User: The target is a DUF3806 domain-containing protein from Corynebacterium.

Target sequence: MNTDNPADTQDIRPLTDEEQGWIDQNWQIASGQGMTKDTDSLTLGYQAARGKWELAPADDRPRAEHSVVGLGALIGQYICNFTDFEWGVRGEGSSAQWVLTNPDGEIIEPMQRMAELWSGSMKKTVGGYVDEVLEKYSGER

Starting nanobody, numbered sequentially along the chain: QVQLVESGGGLVQAGGSLRLSCAASGFTISSSFMYWYRQAPGKEREWVAAIYPILGRIEYADSVKGRFTISRDNAKNTVYLQMNSLKPEDTAVYYCYVEMIGSYWGQGTQVTVSA

Predicted starting complex, target first:
């Protein structure tokens, strides 16, 4: 129970069919690459994607914030599969953000967490981060 | 397999308009983060516009705001870039890009804006 930010949870809506389709499509691609089996597989898949991005010529390299959205969706869905978190969208228009919320009103921002893992400002492996989330919240499925 | 095919490029006079198309196969564009990038001669590839699966979220680079419009036609699985008020500085190869666990680029379409 966190009452400090009730307005933030009030601004969260369910996914549209298109948004849910992105989550599903992204998951299917990741699953086909063996990335969804366990949290070690999340880490290995991340390392492969990050390595490809780092090795891309500068002329062919997308912006980092564009490269993290698929991996953010991947870890977000992984968390939903093992907890009572659900996807939602907070905000409108250009400020809209993917979030996870649970019945207690807690919020996870998986795209932001992936950006922190990508930049190195979070000193964890991807699997390590997800393991910590699951340890804290799992058992509600 | 994911494929992106750009079309609609060509030669146009400054002040003119062009509409680029990016036909997608192997995935559903309405459920994807889709981007336009461009690469001018002698320069690095730069982001131009994005359309996100999140309702209402479209973003543009500052250099094209108010002149370019990104859109999509879900029935044709195609993303568009409407380019108005074109300037010689918009001359570039324009690339469609999708991000889904593995980055995918089209082969590009040339836009040339003459004075």
């Amino acid at each position: 129970m966190n009452t400090d930010n009730p307005a933030d949870t009030q601004d969260i809506r369910p996914l549209t069919d298109e948004e849910q389709g992105w989550i599903d499509q992204n998951w299917q691609i990741a699953s086909g690459q063996g990335m969804t089996k366990d949290t070690d597989s999340l880490t290995l898949g991340y390392q492969a994607a990050r390595g490809k991005w780092e090795l891309a010529p500068a002329d062919d390299r997308p912006r980092a914030e564009h490269s993290v959205v698929g991996l953010g969706a991947l870890i977000g869905q992984y968390i939903c599969n093992f907890t009572d978190f659900e996807w939602g969208v907070r905000g409108e228009g250009s400020s809209a953000q993917w979030v996870l919320t649970n019945p207690d009103g807690e919020i996870i921002e998986p795209m932001q967490r992936m950006a922190e893992l990508w930049s190195g400002s979070m000193k964890k492996t991807v699997g390590g981060y997800v393991d910590e989330v699951l340890e804290k919240y799992s058992g509600e499925r | 397999q994911v494929q992106l095919v750009e079309s609609g490029g060509g030669l146009v006079q400054a002040g003119g308009s062009l509409r680029l198309s990016c036909a997608a196969s192997g995935f559903t564009i309405s459920s994807s983060f889709m981007y336009w990038y461009r690469q001018a001669p002698g320069k690095e590839r730069e982001w131009v516009a994005a359309i996100y699966p999140i309702l209402g979220r479209i973003e543009y680079a500052d250099s094209v705001k108010g002149r370019f419009t990104i859109s999509r036609d879900n029935a044709k699985n195609t993303v568009y870039l409407q380019m108005n008020s074109l300037k010689p500085e918009d001359t570039a190869v324009y690339y469609c890009y999708v991000e889904m666990i593995g980055s995918y680029w089209g082969q590009g379409t040339q836009v040339t804006v003459s004075a």

Expert: All structures and binding effects discussed here come from prediction rather than measurement.

User: The first round puts p.Glu99Tyr and p.Gly102Asp into the binder's CDR3. What happens?

Expert: The pair is predicted to bind more weakly, so the starting design remains the reference. Asp102 gains a salt bridge to the target's Lys52, while position 99 keeps target Ser67 and trades Val69 for His66. Framework contacts with the target's His66 and Asp59 are lost, which may outweigh the gain.

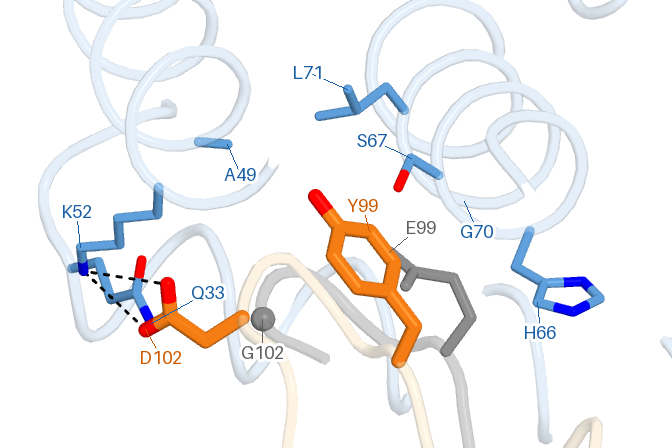
Replacements p.Glu99Tyr and p.Gly102Asp near target Lys52, His66 and Ser67, with old side chains gray, new ones orange and target residues blue. In every panel, a dashed line is a polar contact in that particular model; the text goes by what most predictions agree on, which may be fewer bonds.

User: What about p.Tyr52His in CDR2 with p.Ile101Val in CDR3?

Expert: The variant scores level with the reference, which stays. Tyr52 only grazes the target's His66, and histidine makes no lasting contact. Ile101 nestles among the target's Asn26, Ile29, Ala30, Met35, Gly70, Leu71 and Leu74. The shorter valine covers less of this largely hydrophobic pocket but adds a backbone hydrogen bond to Asn26.

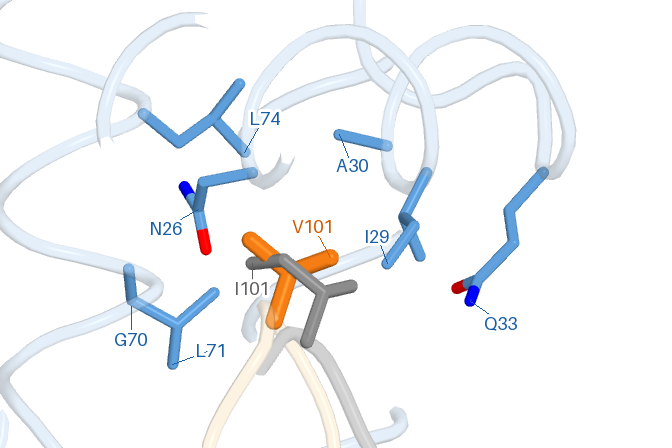
Replacement p.Ile101Val with target Asn26, Ile29, Ala30 and Leu71.

User: And p.Phe33Leu in CDR1 with p.Tyr97Asp in CDR3?

Expert: These are strongly disfavored by the calculation, with no reliable complex emerging. In the reference, Phe33 lies against the target's Trp22, Val69 and Trp98, and Tyr97 against its Pro62. Losing either ring could be responsible.

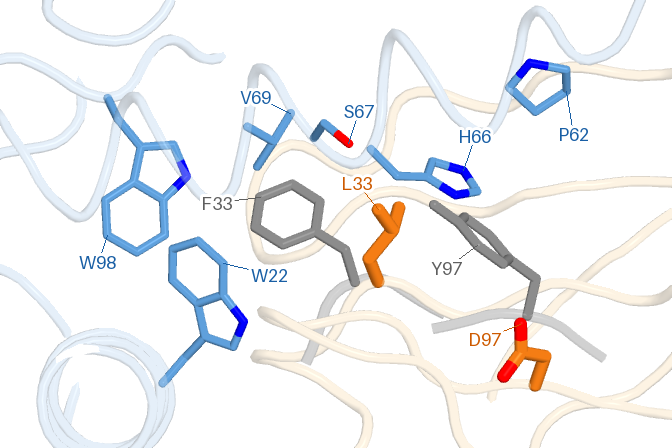
Replacements p.Phe33Leu and p.Tyr97Asp with target Trp22, Pro62, Val69 and Trp98.

User: How does p.Ser30Glu in CDR1 fare?

Expert: Predicted binding is essentially unchanged, and the reference stands. Serine hardly reaches the target's Glu18. Glutamate rests against it, but the added contact brings like charges together, and the binder's Ser31 loses its backbone hydrogen bond to target Gln25.

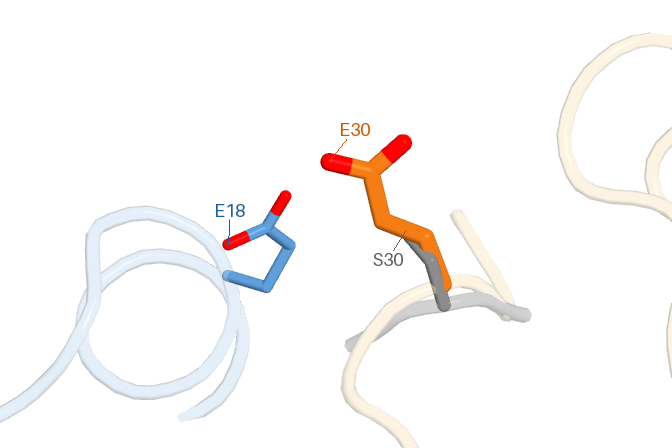
Replacement p.Ser30Glu beside target Glu18.

User: What do p.Phe27Leu and p.Ser31Trp, both in CDR1, do?

Expert: The variant is expected to be a much weaker binder and cannot be placed with confidence. Phe27 merely brushes the target's Gln25. Ser31, however, sits against the target's Gly21 and Trp22, hydrogen-bonding to Gln25 and the Glu18 backbone. Tryptophan may be too bulky for that spot.

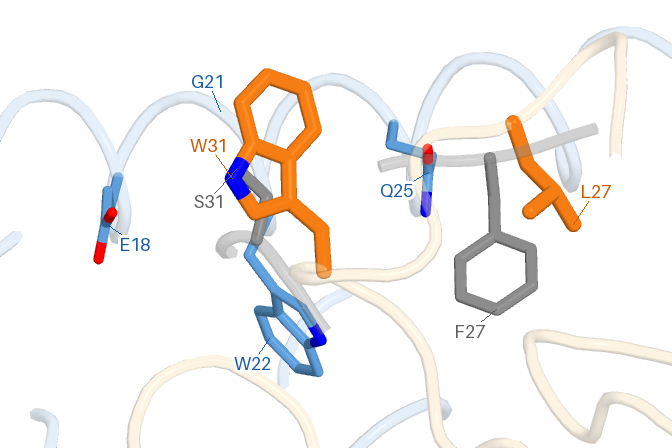
Replacements p.Ser31Trp and p.Phe27Leu with target Glu18, Gly21, Trp22 and Gln25.

User: What about p.Ser31Arg with p.Leu55Met in CDR2?

Expert: This scores far below the reference, again without a dependable structure. Leu55 bonds to the target's Glu19 through its backbone, which methionine could also do. Suspicion therefore falls on the long arginine, despite the acidic target residues nearby.

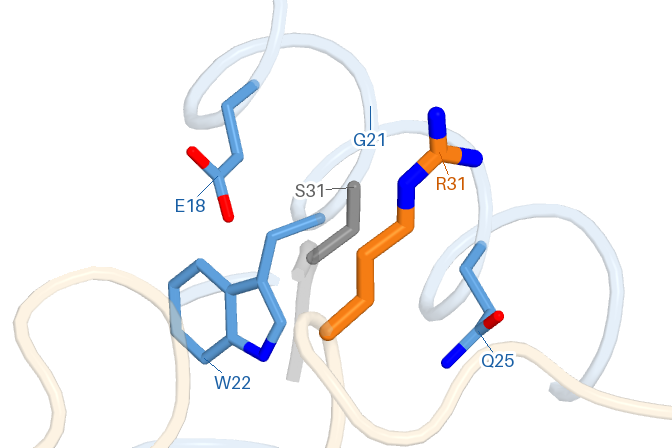
Replacement p.Ser31Arg with target Glu18, Gly21, Trp22 and Gln25.

User: And p.Ser31Trp with p.Phe33Ile?

Expert: Much weaker binding is predicted, and the binding mode is unresolved. The pair removes both the serine's side-chain hydrogen bond to target Glu18 and the ring beside target Trp22. Crowding at position 31 is plausible, though neither replacement is isolated.

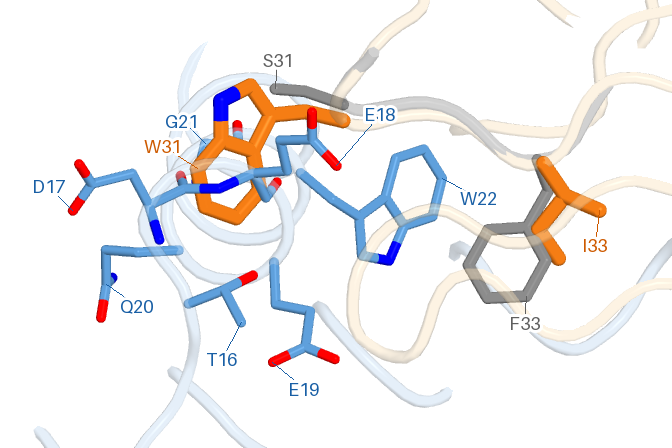
Replacements p.Ser31Trp and p.Phe33Ile, overlaid on the earlier design's pose, near target Glu18, Gly21 and Trp22.

User: What comes of p.Tyr35Thr in CDR1 with p.Ile101Phe?

Expert: This design is predicted to bind far more tightly and becomes the reference. Thr35 still touches the target's His66. Phe101 keeps the isoleucine's pocket contacts, perhaps filling the space better, and adds a backbone hydrogen bond to target Gln33. The binder's Phe33 shifts from the target's Trp22 and Trp98 to His66, and its Tyr52 now hydrogen-bonds to target Glu65. Either replacement could drive the gain.

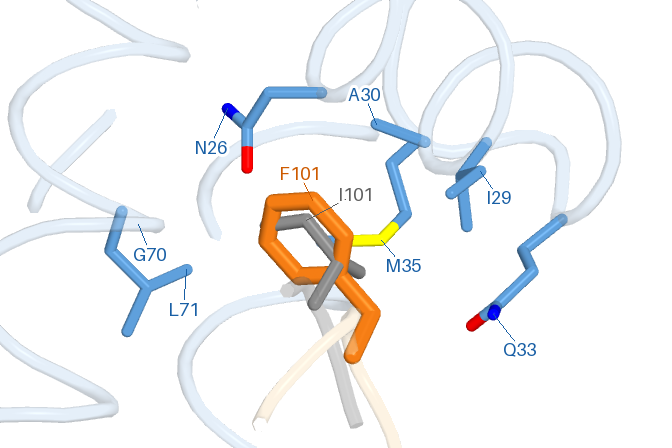
Replacement p.Ile101Phe among target Asn26, Ile29, Ala30, Gln33, Met35 and Leu71.

User: On that background, what about p.Glu99Tyr with p.Met100Phe in CDR3?

Expert: The calculation favors the pair, which is carried forward as the reference. Glu99 touches only the target's His66 by this stage, whereas tyrosine also covers Ser67 and Gly70. Phe100 keeps methionine's contact with target Ile29, adds Gln25, and takes over the Gln33 backbone bond from Phe101. The broad rings probably bury more of these helical surfaces.

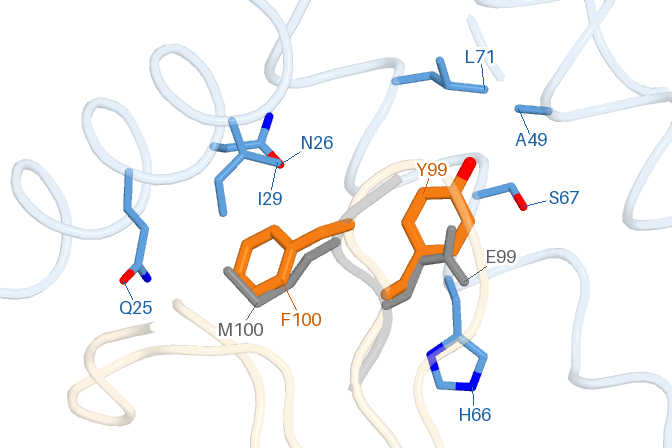
Replacements p.Met100Phe and p.Glu99Tyr with target Gln25, Ile29, His66 and Ser67.

User: How about p.Phe27Trp with p.Phe100Leu?

Expert: The result scores about the same, leaving the reference in place. Trp27 makes fuller contact with the target's Gln25, while Leu100 keeps target Ile29 but gives up Gln25 and Gln33. The gain and losses may cancel.

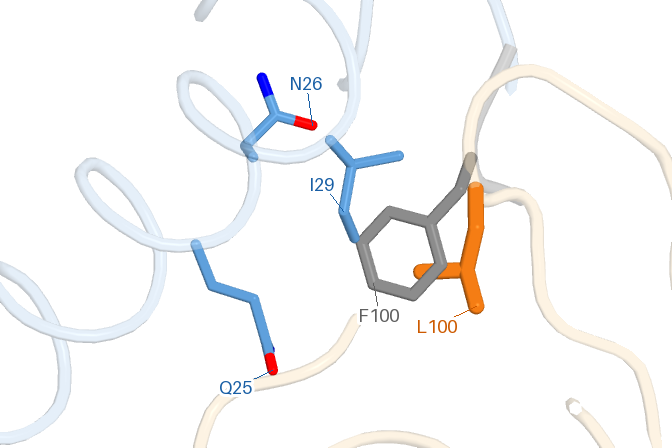
Replacement p.Phe100Leu with target Gln25, Asn26 and Ile29.

User: What happens with p.Ile54Arg and p.Gly56Val in CDR2?

Expert: The calculation strongly disfavors them. Ile54 lies on the target's Val89, Ala96, Gln97 and Trp98; arginine keeps only Trp98 and reaches Glu19 instead. Gly56 skims target Gly93 and Ser94, and valine finds no stable partner. A charged side chain may suit this mostly nonpolar patch poorly, or losing glycine may strain the loop.

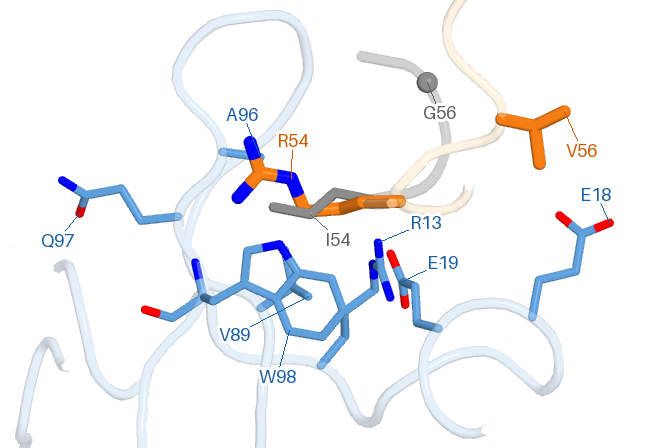
Replacements p.Ile54Arg and p.Gly56Val with target Glu19, Val89, Ala96, Gln97 and Trp98.

User: And p.Ser31Leu with p.Phe100Ile?

Expert: The variant scores far below the reference and yields no trustworthy pose. Leucine lacks the hydroxyl that bonds to the target's Glu18 backbone, and isoleucine removes the ring lying on target Gln25 and Ile29. Both could matter.

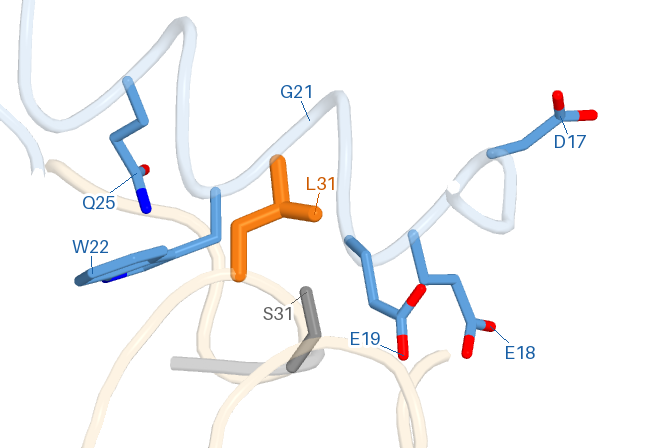
Replacement p.Ser31Leu, overlaid on the earlier design's pose, with target Glu18, Gly21, Trp22 and Gln25.

User: What if p.Phe100Ile accompanies p.Tyr52Asn instead?

Expert: That too is expected to be a much weaker binder. Asn52 loses the tyrosine's packing and hydrogen bond with target Glu65, and Ile100 retains only target Ile29, even though binder Arg72 gains a salt bridge to target Glu18. Leucine's similar losses at 100 are tolerated in another pairing, so the cause may be position 52 or isoleucine's branching near the backbone.

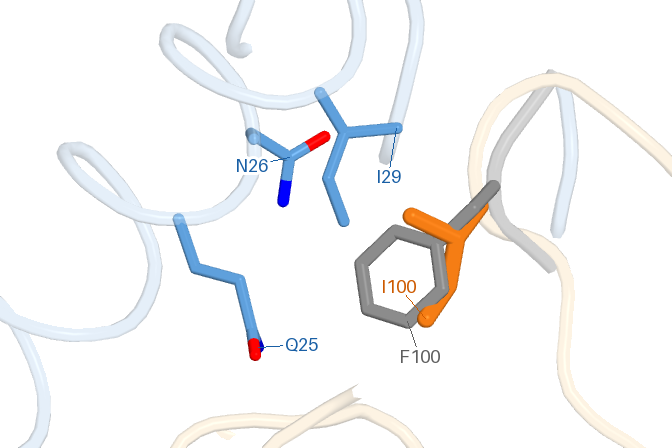
Replacement p.Phe100Ile with target Gln25, Asn26 and Ile29.

User: What does p.Phe101Glu do alone?

Expert: It scores about level with the reference, which is kept, but the binder adopts a different pose. Glutamate holds none of phenylalanine's pocket contacts. The contacts do not explain the unchanged outcome, and it is no evidence that the pocket accepts a charge.

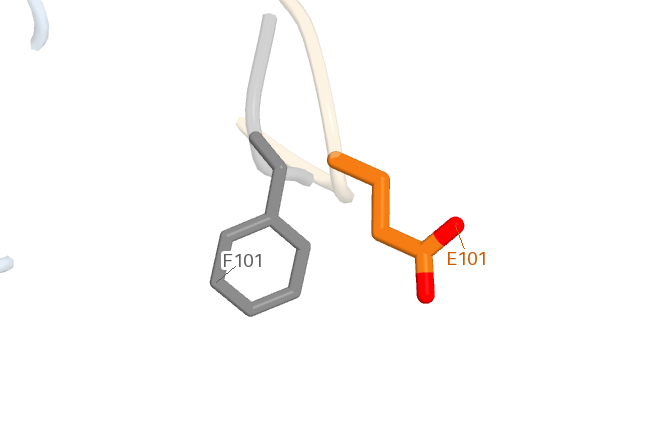
Replacement p.Phe101Glu, with the old binder overlaid on the new pose and no target residue close enough to draw.

User: And p.Gly102Asp alone?

Expert: It is predicted to bind more tightly and joins the reference. Glycine has no regular partner, whereas aspartate rests against the target's Lys52 and forms a salt bridge, the likely source of the gain. Both first-round replacements are now included, suggesting that their effect depends on the surrounding binder residues.

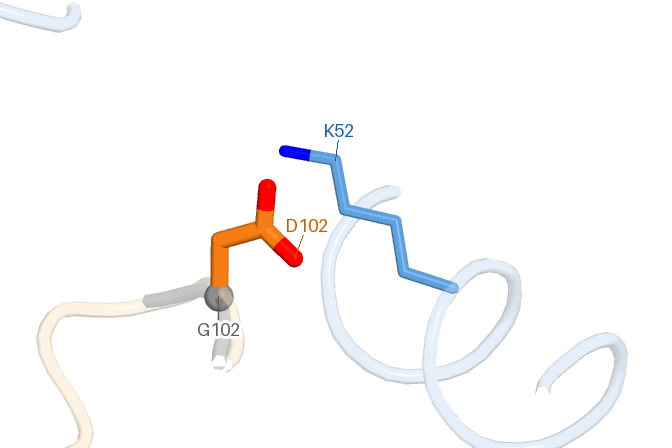
Replacement p.Gly102Asp beside target Lys52.

User: What about p.Phe33Tyr with p.Tyr52Glu?

Expert: Far weaker binding is predicted. Tyr33 keeps the target's His66 but loses Val69. Glu52 replaces a hydrogen bond to target Glu65 with a neighboring negative charge, so repulsion probably contributes.

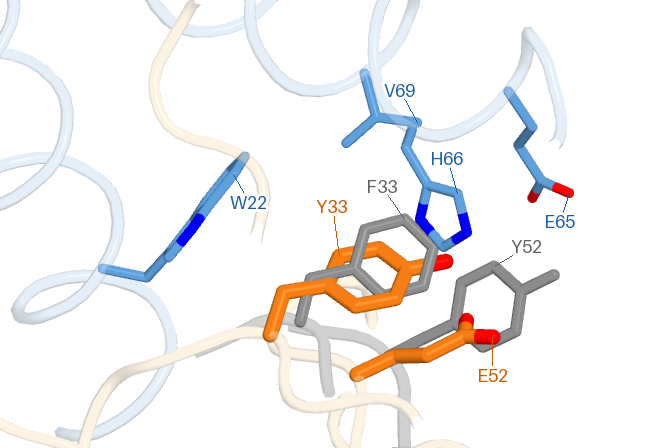
Replacements p.Phe33Tyr and p.Tyr52Glu with target Glu65, His66 and Val69.

User: How do p.Pro53Leu and p.Arg57Ser in CDR2 fare?

Expert: They score below the reference. Leu53 keeps the target's Trp22 but swaps Trp98 for Glu19. Ser57 loses arginine's contact with target Ser94 and its hydrogen bond to the Ala96 backbone. Binder Tyr52 also releases target Glu65, suggesting that the loop is unsettled.

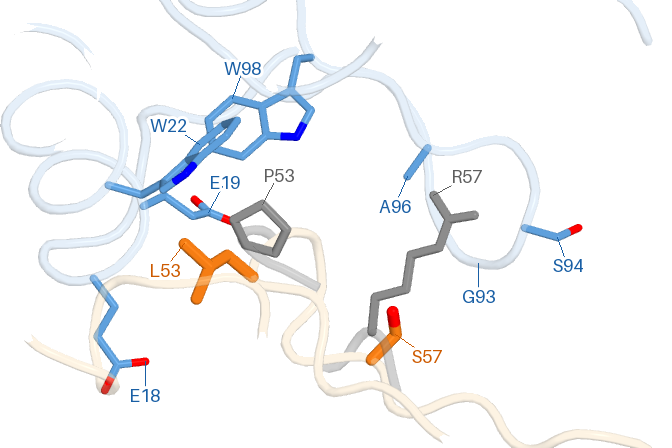
Replacements p.Pro53Leu and p.Arg57Ser with target Glu19, Trp22, Ser94, Ala96 and Trp98.

User: And p.Arg57Leu with p.Phe101Tyr?

Expert: The calculation shows no clear preference, so the reference holds. Leu57 still touches the target's Ser94 but loses the Ala96 bond. Tyr101 stays in the pocket, giving up target Gly70 while hydrogen-bonding to Asn26, which may compensate.

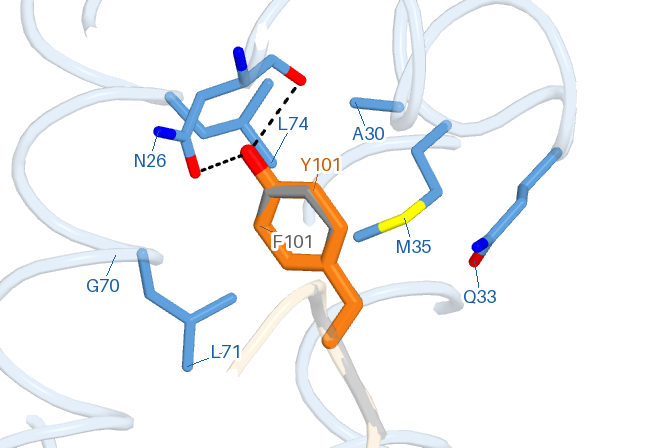
Replacement p.Phe101Tyr with target Asn26, Ala30, Met35, Gly70 and Leu71.

User: Which design comes out best overall?

Expert: The one carrying p.Tyr35Thr, p.Glu99Tyr, p.Met100Phe, p.Ile101Phe and p.Gly102Asp. It is expected to be a much stronger binder than the start, and its interface is modelled with confidence.

Final sequence: QVQLVESGGGLVQAGGSLRLSCAASGFTISSSFMTWYRQAPGKEREWVAAIYPILGRIEYADSVKGRFTISRDNAKNTVYLQMNSLKPEDTAVYYCYVYFFDSYWGQGTQVTVSA

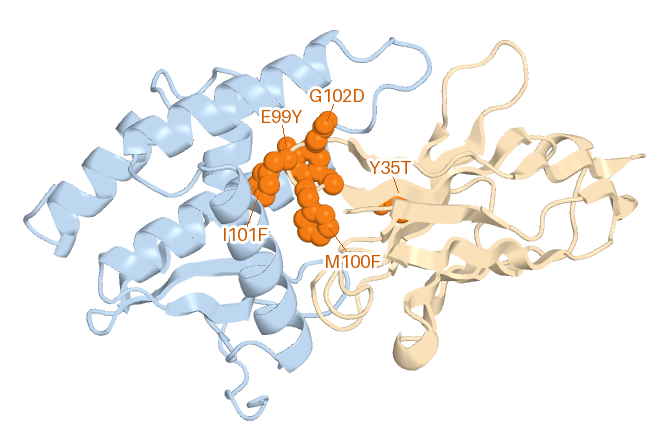
The whole final complex, with the target pale blue, the binder pale orange and side chains that differ from the start as orange spheres.

User: What does this target want from a binder?

Expert: The predictions favor an aromatic CDR3 against the target's helices: Tyr99 over His66, Ser67 and Gly70, Phe100 on Gln25 and Ile29, and Phe101 in the pocket around Ala30, Met35, Leu71 and Leu74. These arrive in paired replacements, so their individual shares are uncertain. The one isolated gain is the binder's acidic Asp102 facing target Lys52.

They also favor a small, hydrogen-bonding binder Ser31 by target Glu18, Phe33 and Thr35 at target His66, Tyr52 at target Glu65, and nonpolar Pro53 and Ile54 at target Trp98. The binder's Tyr37, Arg45, Trp47, Tyr97 and Trp105 hold the target's Asp59 to His66 stretch, though of these only Tyr97 is varied.

On the evidence of paired replacements, the calculations argue against bulk at binder position 31, acids at 52 or 97, arginine at 54 with valine at 56, isoleucine at 100, and exchanging the phenylalanine at 33.